The binder covers a mostly helical surface of a T2SS/T4P/T4SS family ATPase from an unclassified Pseudomonas, possibly a single domain of that protein. Nonpolar side chains mix with charged ones there, and a loop runs alongside. The binder, a 93-residue miniprotein, lays its first helix across this surface, with strands and a loop at the margins. All structures and binding changes here are computed predictions, not laboratory measurements.

Target sequence: METSKMTSEALKVRAKNLRNAVESMFRVSVTHSQALELVAREENYPTWDAACASFKPSSTQDVTQIGAHEESNLSVHQVLAPSSSLGVLIVVWGVTGQGKTSTARAIVEDLIAQQDGDKPTDILHVGLKKFSYPERVSARYIPGAESILRSGQITETLVVVDELRDPYAAFEVVAMVLDGAKVIVTLHAKSPVDRLRALLKAQGMGELLLERLLENGQVMAITARR

Starting binder sequence: DDENEVIVEQSDDGVIILTRGDRTLRFQLDRYHHHHHRRYRLRIEYRDGDDDPEVYVYDNVDLTDALLIMYRARRIFLIFIRGPPRFRVRDRD

Predicted complex (target, then binder):
């Protein structure tokens, strides 16, 4: 089964819990389908079918076509939502001068601007510090990707790698995404998936991790633009 | 010889071997079907020199769990290297 989505499963669990609560509190019968429709509307979808369309499973072959050609303007907030337990790798790719850093910065700034509540966003920034995050962000900076091996638990931290060049960092990135982390990388490439495979080829299992992420629809590519 | 050099051997039959000096970490990942679902058996062998291998077997797991277990074992195997590892691929004999 290649269509299992962690976000969809989380909403199904929430629907089951909602169904049980409503039946207990109000002594009425609620079907599983009715509970799914209620949860979908709570998430601002008009129907469960509409919510499911937003969880579209990604076949591993379809990810190689993500970019400007498909106009894949995915909502960053849907992909990076704190309610999602599924890890995600967002690859901002292009060649020199195409605005990879600016695009990654814009994604992060949009996420920060839409944060509710008083809790700061935790960011681990890997690589050269080319920009500063706002003071409401709790940011750690590490200069080399080789240091990721020693950085500890980061599943609740947004990881930003600018730029992903190092095979050891590539391995740690795919592993932490498989383990539930949300990671944004900039990648100098003419073909982002081919470049990731090349970085992972010598790592002893790195390609297995990437292929699993691709099967799960956990890799998304954004063509760098001004 | 080089404490940071890690020799990587990969085979078509699902065996991956990491070697650094006298230490080896061997993964064997086998796929099978159980009640019409893909399941996996992961065998991990760690050997230090001439010692008997330490063997760990994880059966009836899904692929994501198997890969995460492999990742954690690899991480432990590498954590004793002082500095970044230098991987070198070697064809299977």
């Amino acid at each position: 089964m290649e269509t299992s989505k962690m976000t969809s499963e989380a909403l199904k669990v929430r629907a089951k819990n909602l169904r049980n609560a409503v039946e207990s509190m109000f002594r009425v019968s609620v079907t599983h389908s009715q509970a799914l429709e209620l949860v979908a509307r709570e998430e601002n979808y008009p129907t469960w079918d509409a919510a499911c369309a937003s969880f579209k499973p990604s076949s591993t072959q379809d990810v190689t076509q993500i970019g400007a050609h498909e106009e894949s303007n995915l909502s960053v907030h849907q992909v990076l939502a704190p309610s999602s337990s599924l890890g995600v790798l967002i690859v901002v790719w292009g060649v020199t001068g195409q605005g990879k850093t600016s695009t990654a910065r814009a994604i992060v700034e949009d996420l920060i601007a839409q944060q509710d509540g008083d809790k700061p966003t935790d960011i681990l920034h890997v690589g050269l510090k080319k920009f500063s995050y706002p003071e409401r962000v709790s940011a750690r900076y590490i200069p080399g990707a080789e240091s990721i091996l020693r950085s500890g638990q980061i599943t609740e931290t947004l990881v930003v790698v600018d730029e992903l060049r190092d095979p050891y960092a590539a391995f740690e990135v795919v592993a932490m995404v498989l383990d539930g982390a949300k990671v944004i990388v900039t990648l100098h490439a003419k073909s982002p998936v081919d470049r990731l495979r090349a970085l992972l080829k010598a790592q002893g299992m790195g390609e297995l991790l990437l292929e699993r992420l691709l099967e799960n629809g956990q890799v998304m590519a954004i063509t760098a633009r001004r | 010889d080089d404490e940071n050099e890690v020799i990587v051997e990969q085979s078509d039959d699902g065996v991956i071997i990491l070697t650094r000096g006298d230490r080896t970490l061997r993964f064997q990942l086998d796929r099978y079907h159980h009640h019409h679902h893909r399941r996996y058996r992961l065998r991990i062998e760690y050997r230090d020199g001439d010692d008997d291998p330490e063997v760990y077997v994880y059966d009836n797991v899904d692929l994501t769990d198997a890969l995460l277990i492999m990742y954690r074992a690899r991480r432990i195997f590498l954590i004793f290297i002082r500095g970044p590892p230098r991987f070198r691929v070697r064809d299977r004999d």

Each design makes replacements in the current lead, the best design so far. Residues numbered below 100 here are the binder's, and those above 100 are the target's.

## Design 1

Problem: Identify the predicted impact of Asp1Glu + Pro53Asp + Leu63Ala on binding strength.

Solution: Predicted binding falls sharply. Binder Leu63, on the helix, rests against target Arg212, while loop residues Asp1 and Pro53 make no lasting contact. The variant cannot be placed reliably on the target. Alanine may be too short to reach Arg212, but losing a rigid proline could also unsettle the fold.

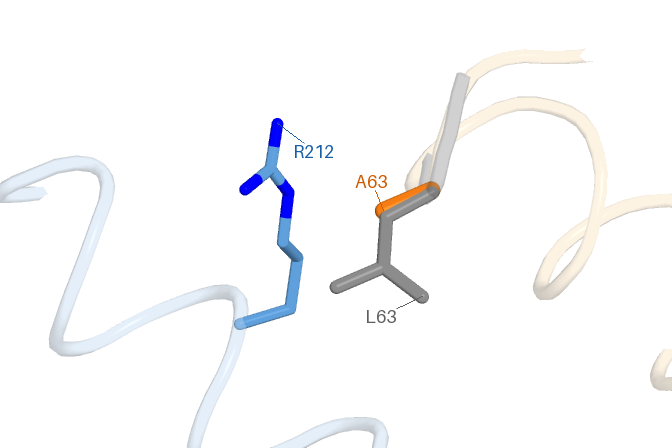
Leu63Ala beside target Arg212, with the old side chain in gray, the new one in orange and the target's residues in blue. Here and below, any dashes link polar atoms that lie close in one sampled model; the discussion ignores those that don't recur across predictions.

## Design 2

Problem: What is the predicted binding outcome of Gly83Asp?

Solution: No meaningful shift. Neither glycine nor aspartate at this loop position holds a contact with the target, so the new charge apparently has no partner. The starting design remains the lead.

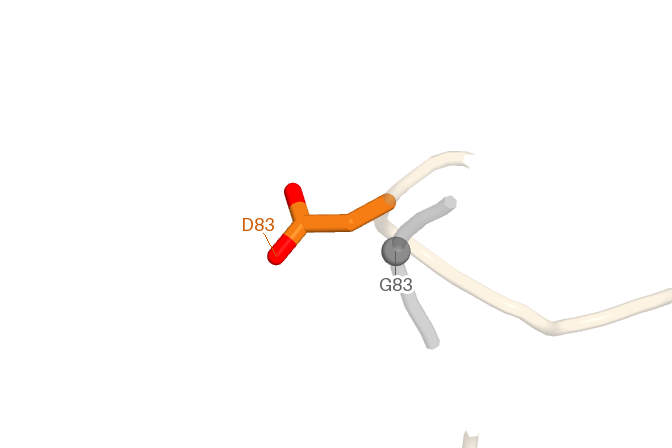
Gly83Asp, with the old binder laid onto the new pose and no target residue close enough to draw.

## Design 3

Problem: Is the Leu18Val variant's predicted binding stronger or weaker?

Solution: Much weaker. Leu18, on the binder's second strand, has no stable contact with the target, yet the valine variant has no dependable binding position. The contacts do not explain this. Leucine may help support the binder's own fold.

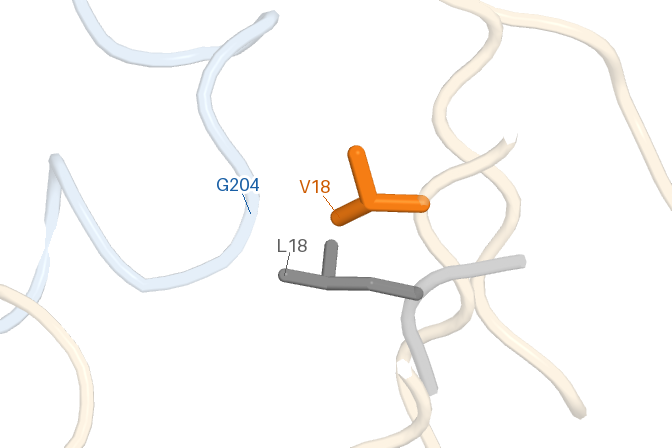
Leu18Val near target Gly204.

## Design 4

Problem: Does Val8Leu + Gln10Glu + Met70Gln give better predicted affinity than the current lead has?

Solution: No, far poorer. On the first strand, Val8 and Gln10 only graze the target loop around Gly204. Met70, on the helix, lies against target Met205. The variant's placement is uncertain. A polar glutamine plausibly suits that oily contact poorly, though the strand replacements may share the blame.

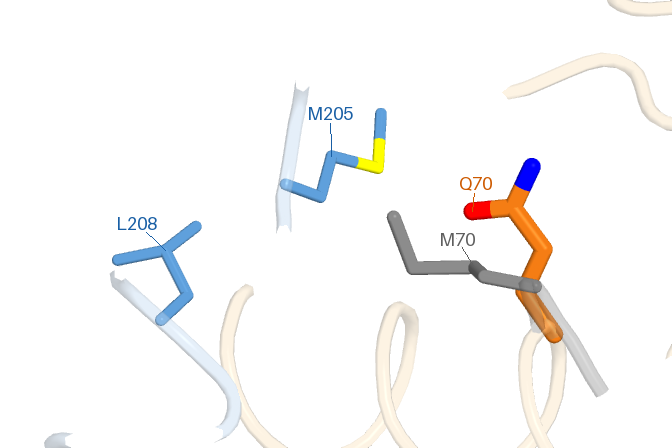
Met70Gln with target Met205 and Leu208.

## Design 5

Problem: Categorise Thr64Val by its predicted effect: affinity-enhancing, affinity-reducing or affinity-neutral.

Solution: Strongly affinity-reducing. Thr64, on the helix, sits against target Leu178 and hydrogen-bonds to Arg212. With valine, no trustworthy arrangement of the complex emerges. Valine has nearly the same shape but carries a methyl in place of the hydroxyl, which suggests that the polar group matters here.

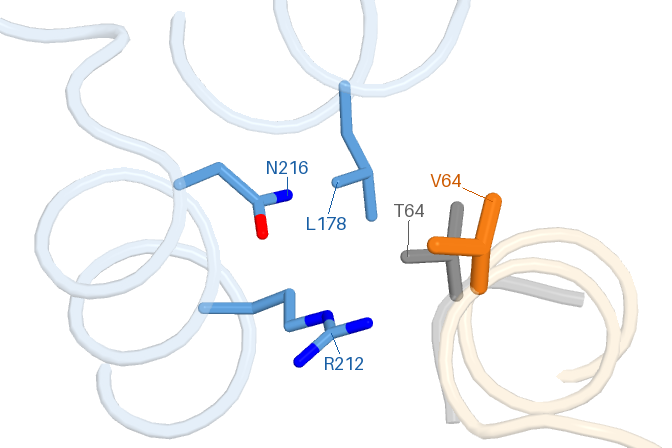
Thr64Val laid onto the earlier design's pose, with target Leu178, Arg212 and Asn216.

## Design 6

Problem: Following Leu63Phe + Leu68Lys + Tyr71Leu, how does predicted binding compare with the current lead's?

Solution: It is worse. Along the helix, Phe63 keeps the contact with target Arg212, but Lys68 retains only Leu178 and loses Asp179. Leu71 still meets Phe171 and Ala175, but lacks tyrosine's packing and hydrogen bond with Glu172.

The binder shifts. Thr64 and Leu67 leave Leu178, and Arg72 loses its salt bridge to Asp179, although Pro84 gains Tyr168. The helix seems less well seated, but no single replacement can be blamed.

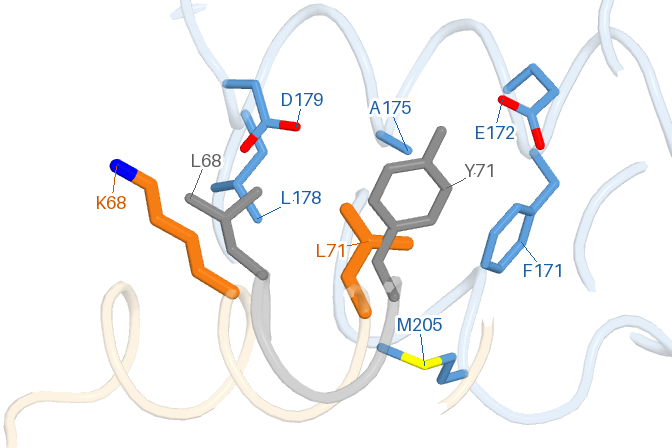
Tyr71Leu and Leu68Lys with target Phe171, Glu172, Ala175, Leu178, Asp179 and Met205.

## Design 7

Problem: Identify the predicted impact of Phe27Tyr + Leu67Phe + Val89Pro on binding strength.

Solution: Predicted binding drops steeply. Helix residue Leu67 nestles among target Leu178, Leu208, Leu209 and Arg212. Phe27, on a strand, brushes Met205, and Val89, in a loop, touches Ala202. The variant finds no convincing fit. A phenyl ring may be the wrong shape for the leucine-lined patch, although either other replacement could contribute.

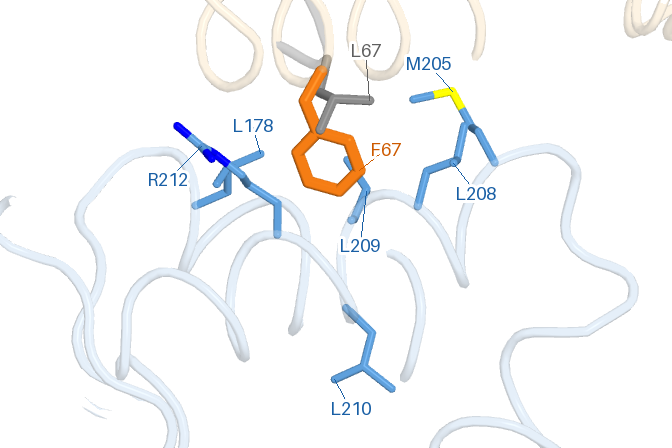
Leu67Phe laid onto the earlier design's pose, with target Leu178, Met205, Leu208, Leu209, Leu210 and Arg212.

## Design 8

Problem: What is the predicted binding outcome of Ile16Val?

Solution: An improvement, and this becomes the current lead. Valine, on the second strand, keeps isoleucine's contacts with target Gly204 and Met205, but the binder repositions. Gln10 now hydrogen-bonds to the backbone of Lys201, Met70 reaches Phe171, and Arg74 forms a salt bridge with Glu172. Arg74 gives up Met205, and Phe87 leaves Gln203. Removing a methyl group may let the binder settle more comfortably against the target loop.

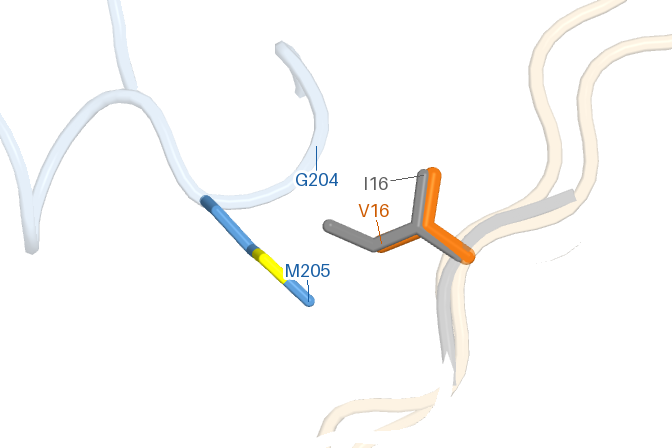
Ile16Val with target Gly204 and Met205, the old binder laid onto the new pose.

## Design 9

Problem: Is the Tyr71Trp variant's predicted binding stronger or weaker?

Solution: Neither; it is about equal. In the lead, helix residue Tyr71 touches target Ala175 and hydrogen-bonds to Glu172. Tryptophan, whose ring NH can also donate a hydrogen bond, keeps both and spreads onto Phe171, Met176 and Asp179. Arg74 and Phe87 gain contacts with Gln203, and Arg75 pairs with Glu172. The contacts do not explain why this broader coverage brings no gain, and the replacement is not kept.

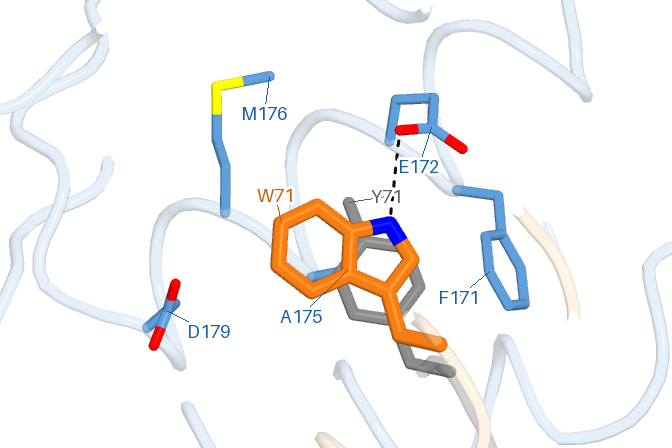
Tyr71Trp with target Phe171, Glu172, Ala175, Met176 and Asp179.

## Design 10

Problem: Does Tyr46Gln + Glu54Asp + Gly83Arg give better predicted affinity than the current lead has?

Solution: No, about equal affinity, so the lead stands. Strand positions 46 and 54 make no lasting target contact before or after. Gly83 skims target Arg150, and arginine there holds no contact. Together with design 2, this suggests that position 83 tolerates either charge.

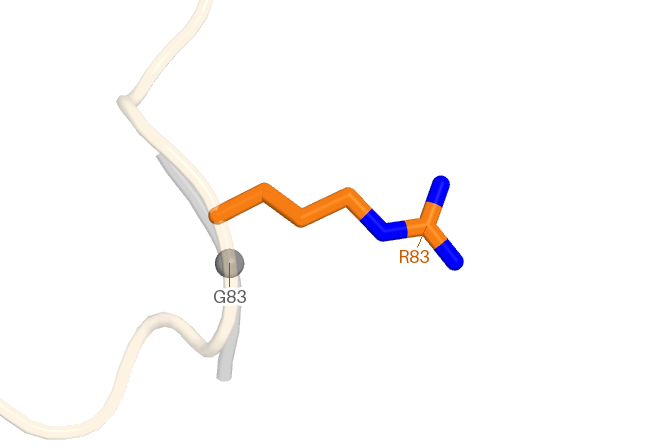
Gly83Arg, with the old binder laid onto the new pose and no target residue near enough to show.

## Design 11

Problem: Categorise Tyr71Trp + Phe80Gly by its predicted effect: affinity-enhancing, affinity-reducing or affinity-neutral.

Solution: Affinity-enhancing, and both replacements enter the lead. Trp71 keeps tyrosine's hydrogen bond to target Glu172 and lies across Phe171, Glu172, Ala175, Met176 and Asp179. Arg74 gains a hydrogen bond to Gln203.

Tryptophan alone is neutral in design 9, so Phe80Gly makes the difference, at least alongside Trp71. Neither residue at loop position 80 holds a target contact. Glycine may act indirectly, by freeing the backbone just past the helix.

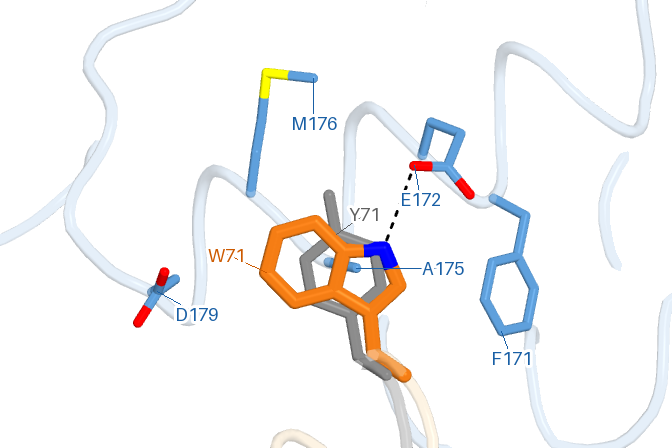
Tyr71Trp against target Phe171, Glu172, Ala175, Met176 and Asp179.

## Design 12

Problem: Following Gln10Arg + Arg74Leu + Ile81Val, how does predicted binding compare with the current lead's?

Solution: It is far worse. In the lead, strand residue Gln10 touches target Gly204 and hydrogen-bonds to the Lys201 backbone. Helix residue Arg74 lies against Tyr168 and Phe171 and hydrogen-bonds to Gln203, while loop residue Ile81 just reaches Arg150. The variant cannot be positioned with confidence. Leucine cannot supply arginine's hydrogen bond, and Arg10 brings positive charge near Lys201; either could contribute.

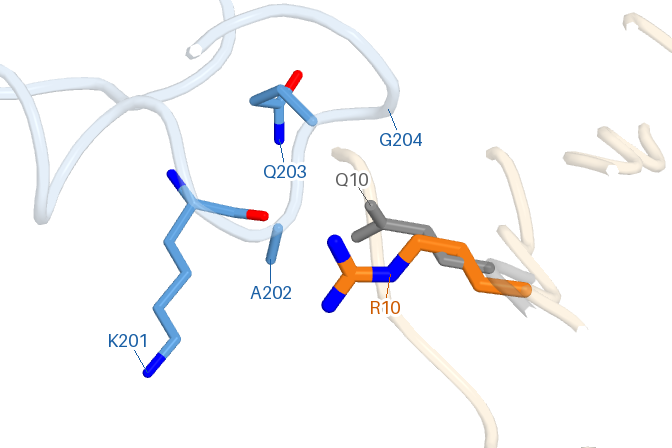
Gln10Arg laid onto the earlier design's pose, with target Lys201, Ala202, Gln203 and Gly204.

## Design 13

Problem: Identify the predicted impact of Ser11Asp + Ile79Leu on binding strength.

Solution: Predicted binding is essentially unaffected. Strand position 11 stays out of steady contact. At the helix end, Leu79 reaches target Leu149, which isoleucine does not, and neighbouring Leu78 picks up Tyr168. These nonpolar contacts at the edge appear insufficient by themselves, and the lead is unchanged.

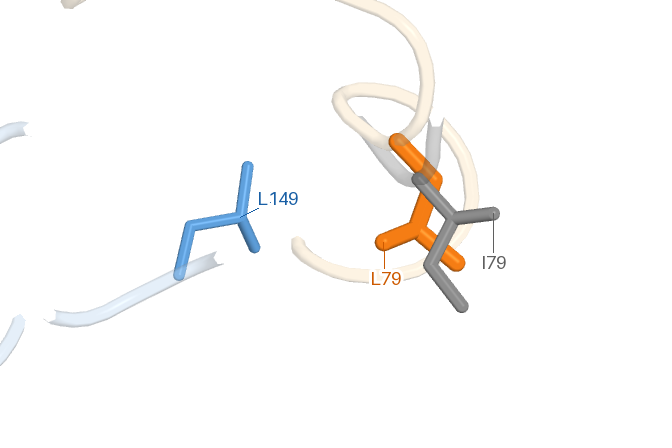
Ile79Leu with target Leu149.

## Design 14

Problem: What is the predicted binding outcome of Ser11Asp + Ile79Leu + Pro84Ile?

Solution: An improvement, and all three are carried forward. Asp11 again has no target partner, while Leu79 now meets both Leu149 and Arg150. Loop residue Pro84 touches target Glu146, a contact that isoleucine drops. Elsewhere, the Val6 backbone hydrogen-bonds to Tyr168, Val8 meets Gln203 and Leu67 reaches Met205. Phe27 loses Met205, and Arg74 and Pro85 leave Tyr168.

Only Pro84Ile separates this from design 13, so it tips the balance in this setting. Removing proline's constraint may let the loop and nearby contacts rearrange.

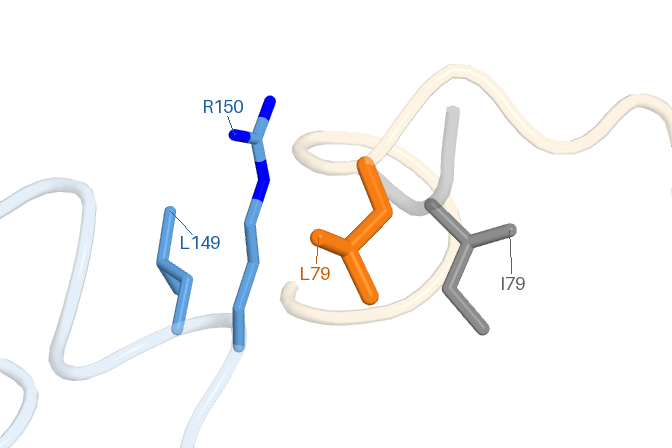
Ile79Leu with target Leu149 and Arg150.

## Design 15

Problem: Is the Leu63Phe + Leu67Val + Arg75His variant's predicted binding stronger or weaker?

Solution: Much weaker. All three positions lie on the helix. In the lead, Leu63 only brushes target Leu208 and Arg212, but Leu67 sits among Leu178, Met205, Leu208 and Leu209. Arg75 lies along Leu149, hydrogen-bonds to its backbone and forms a salt bridge with Glu172. No reliable complex emerges for the variant. Valine may underfill the nonpolar patch, and histidine is shorter than arginine and mostly uncharged, though their effects cannot be separated.

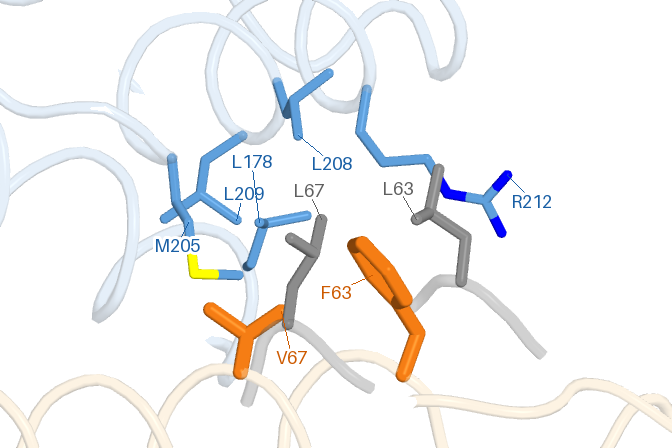
Leu67Val and Leu63Phe with target Leu178, Met205, Leu208, Leu209 and Arg212.

## Design 16

Problem: Does Met70Ile + Leu78Phe + Leu79Tyr give better predicted affinity than the current lead has?

Solution: No, far poorer. On the lead's helix, Met70 contacts target Phe171 and Met205, Leu78 contacts Leu149 and Tyr168, and Leu79 contacts Leu149 and Arg150. Where the variant would sit is unclear. Branched isoleucine may lack methionine's flexible reach, or the aromatic rings may crowd Leu149.

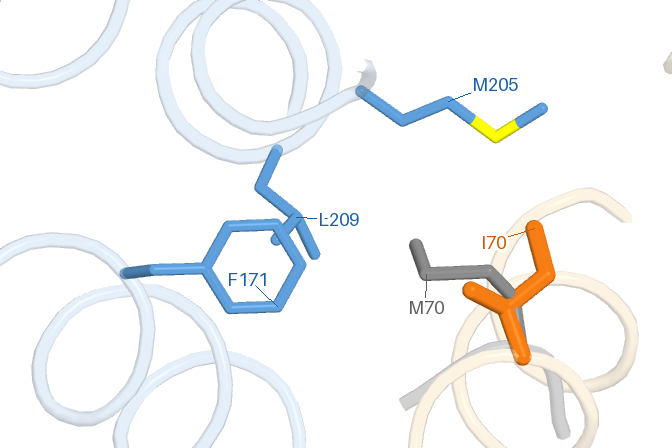
Met70Ile laid onto the earlier design's pose, with target Phe171, Met205 and Leu209.

## The final design

Design 14 is the best overall, with a confidently modelled interface and far better predicted binding than the start. It carries Ser11Asp + Ile16Val + Tyr71Trp + Ile79Leu + Phe80Gly + Pro84Ile.

Final binder sequence: DDENEVIVEQDDDGVVILTRGDRTLRFQLDRYHHHHHRRYRLRIEYRDGDDDPEVYVYDNVDLTDALLIMWRARRIFLLGIRGIPRFRVRDRD

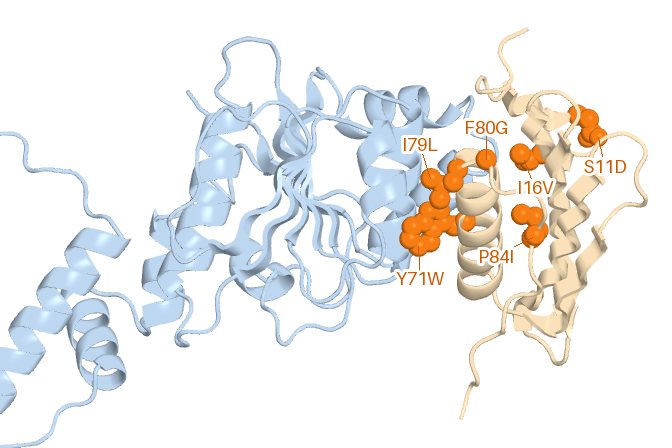
The whole final complex, with the target in pale blue, the binder in pale orange and the side chains that differ from the start as orange spheres.

## What this target wants

The predictions favor a binder helix with a nonpolar centre. Leu67, Leu68 and Met70 together cover target Phe171, Leu178, Met205, Leu208 and Leu209, while Leu78 and Leu79 cover Leu149. Position 71 suits an aromatic side chain that can hydrogen-bond to Glu172, whether tyrosine or tryptophan. Polar anchors flank this centre: threonine at 64 for Arg212, and long arginines at 74 for Gln203 and at 75 for Glu172 and the Leu149 backbone.

Beside the helix, the predictions favor a compact valine at 16 against Gly204 and Met205. Glycine at 80 and isoleucine at 84 help in the combinations tried, apparently indirectly.

The clearest things to avoid are removing the Thr64 hydroxyl and shortening Leu18. Reshaping Leu63, Leu67 or Met70, or replacing Arg74 or Arg75, also accompanies poorer predicted binding, although always alongside other replacements.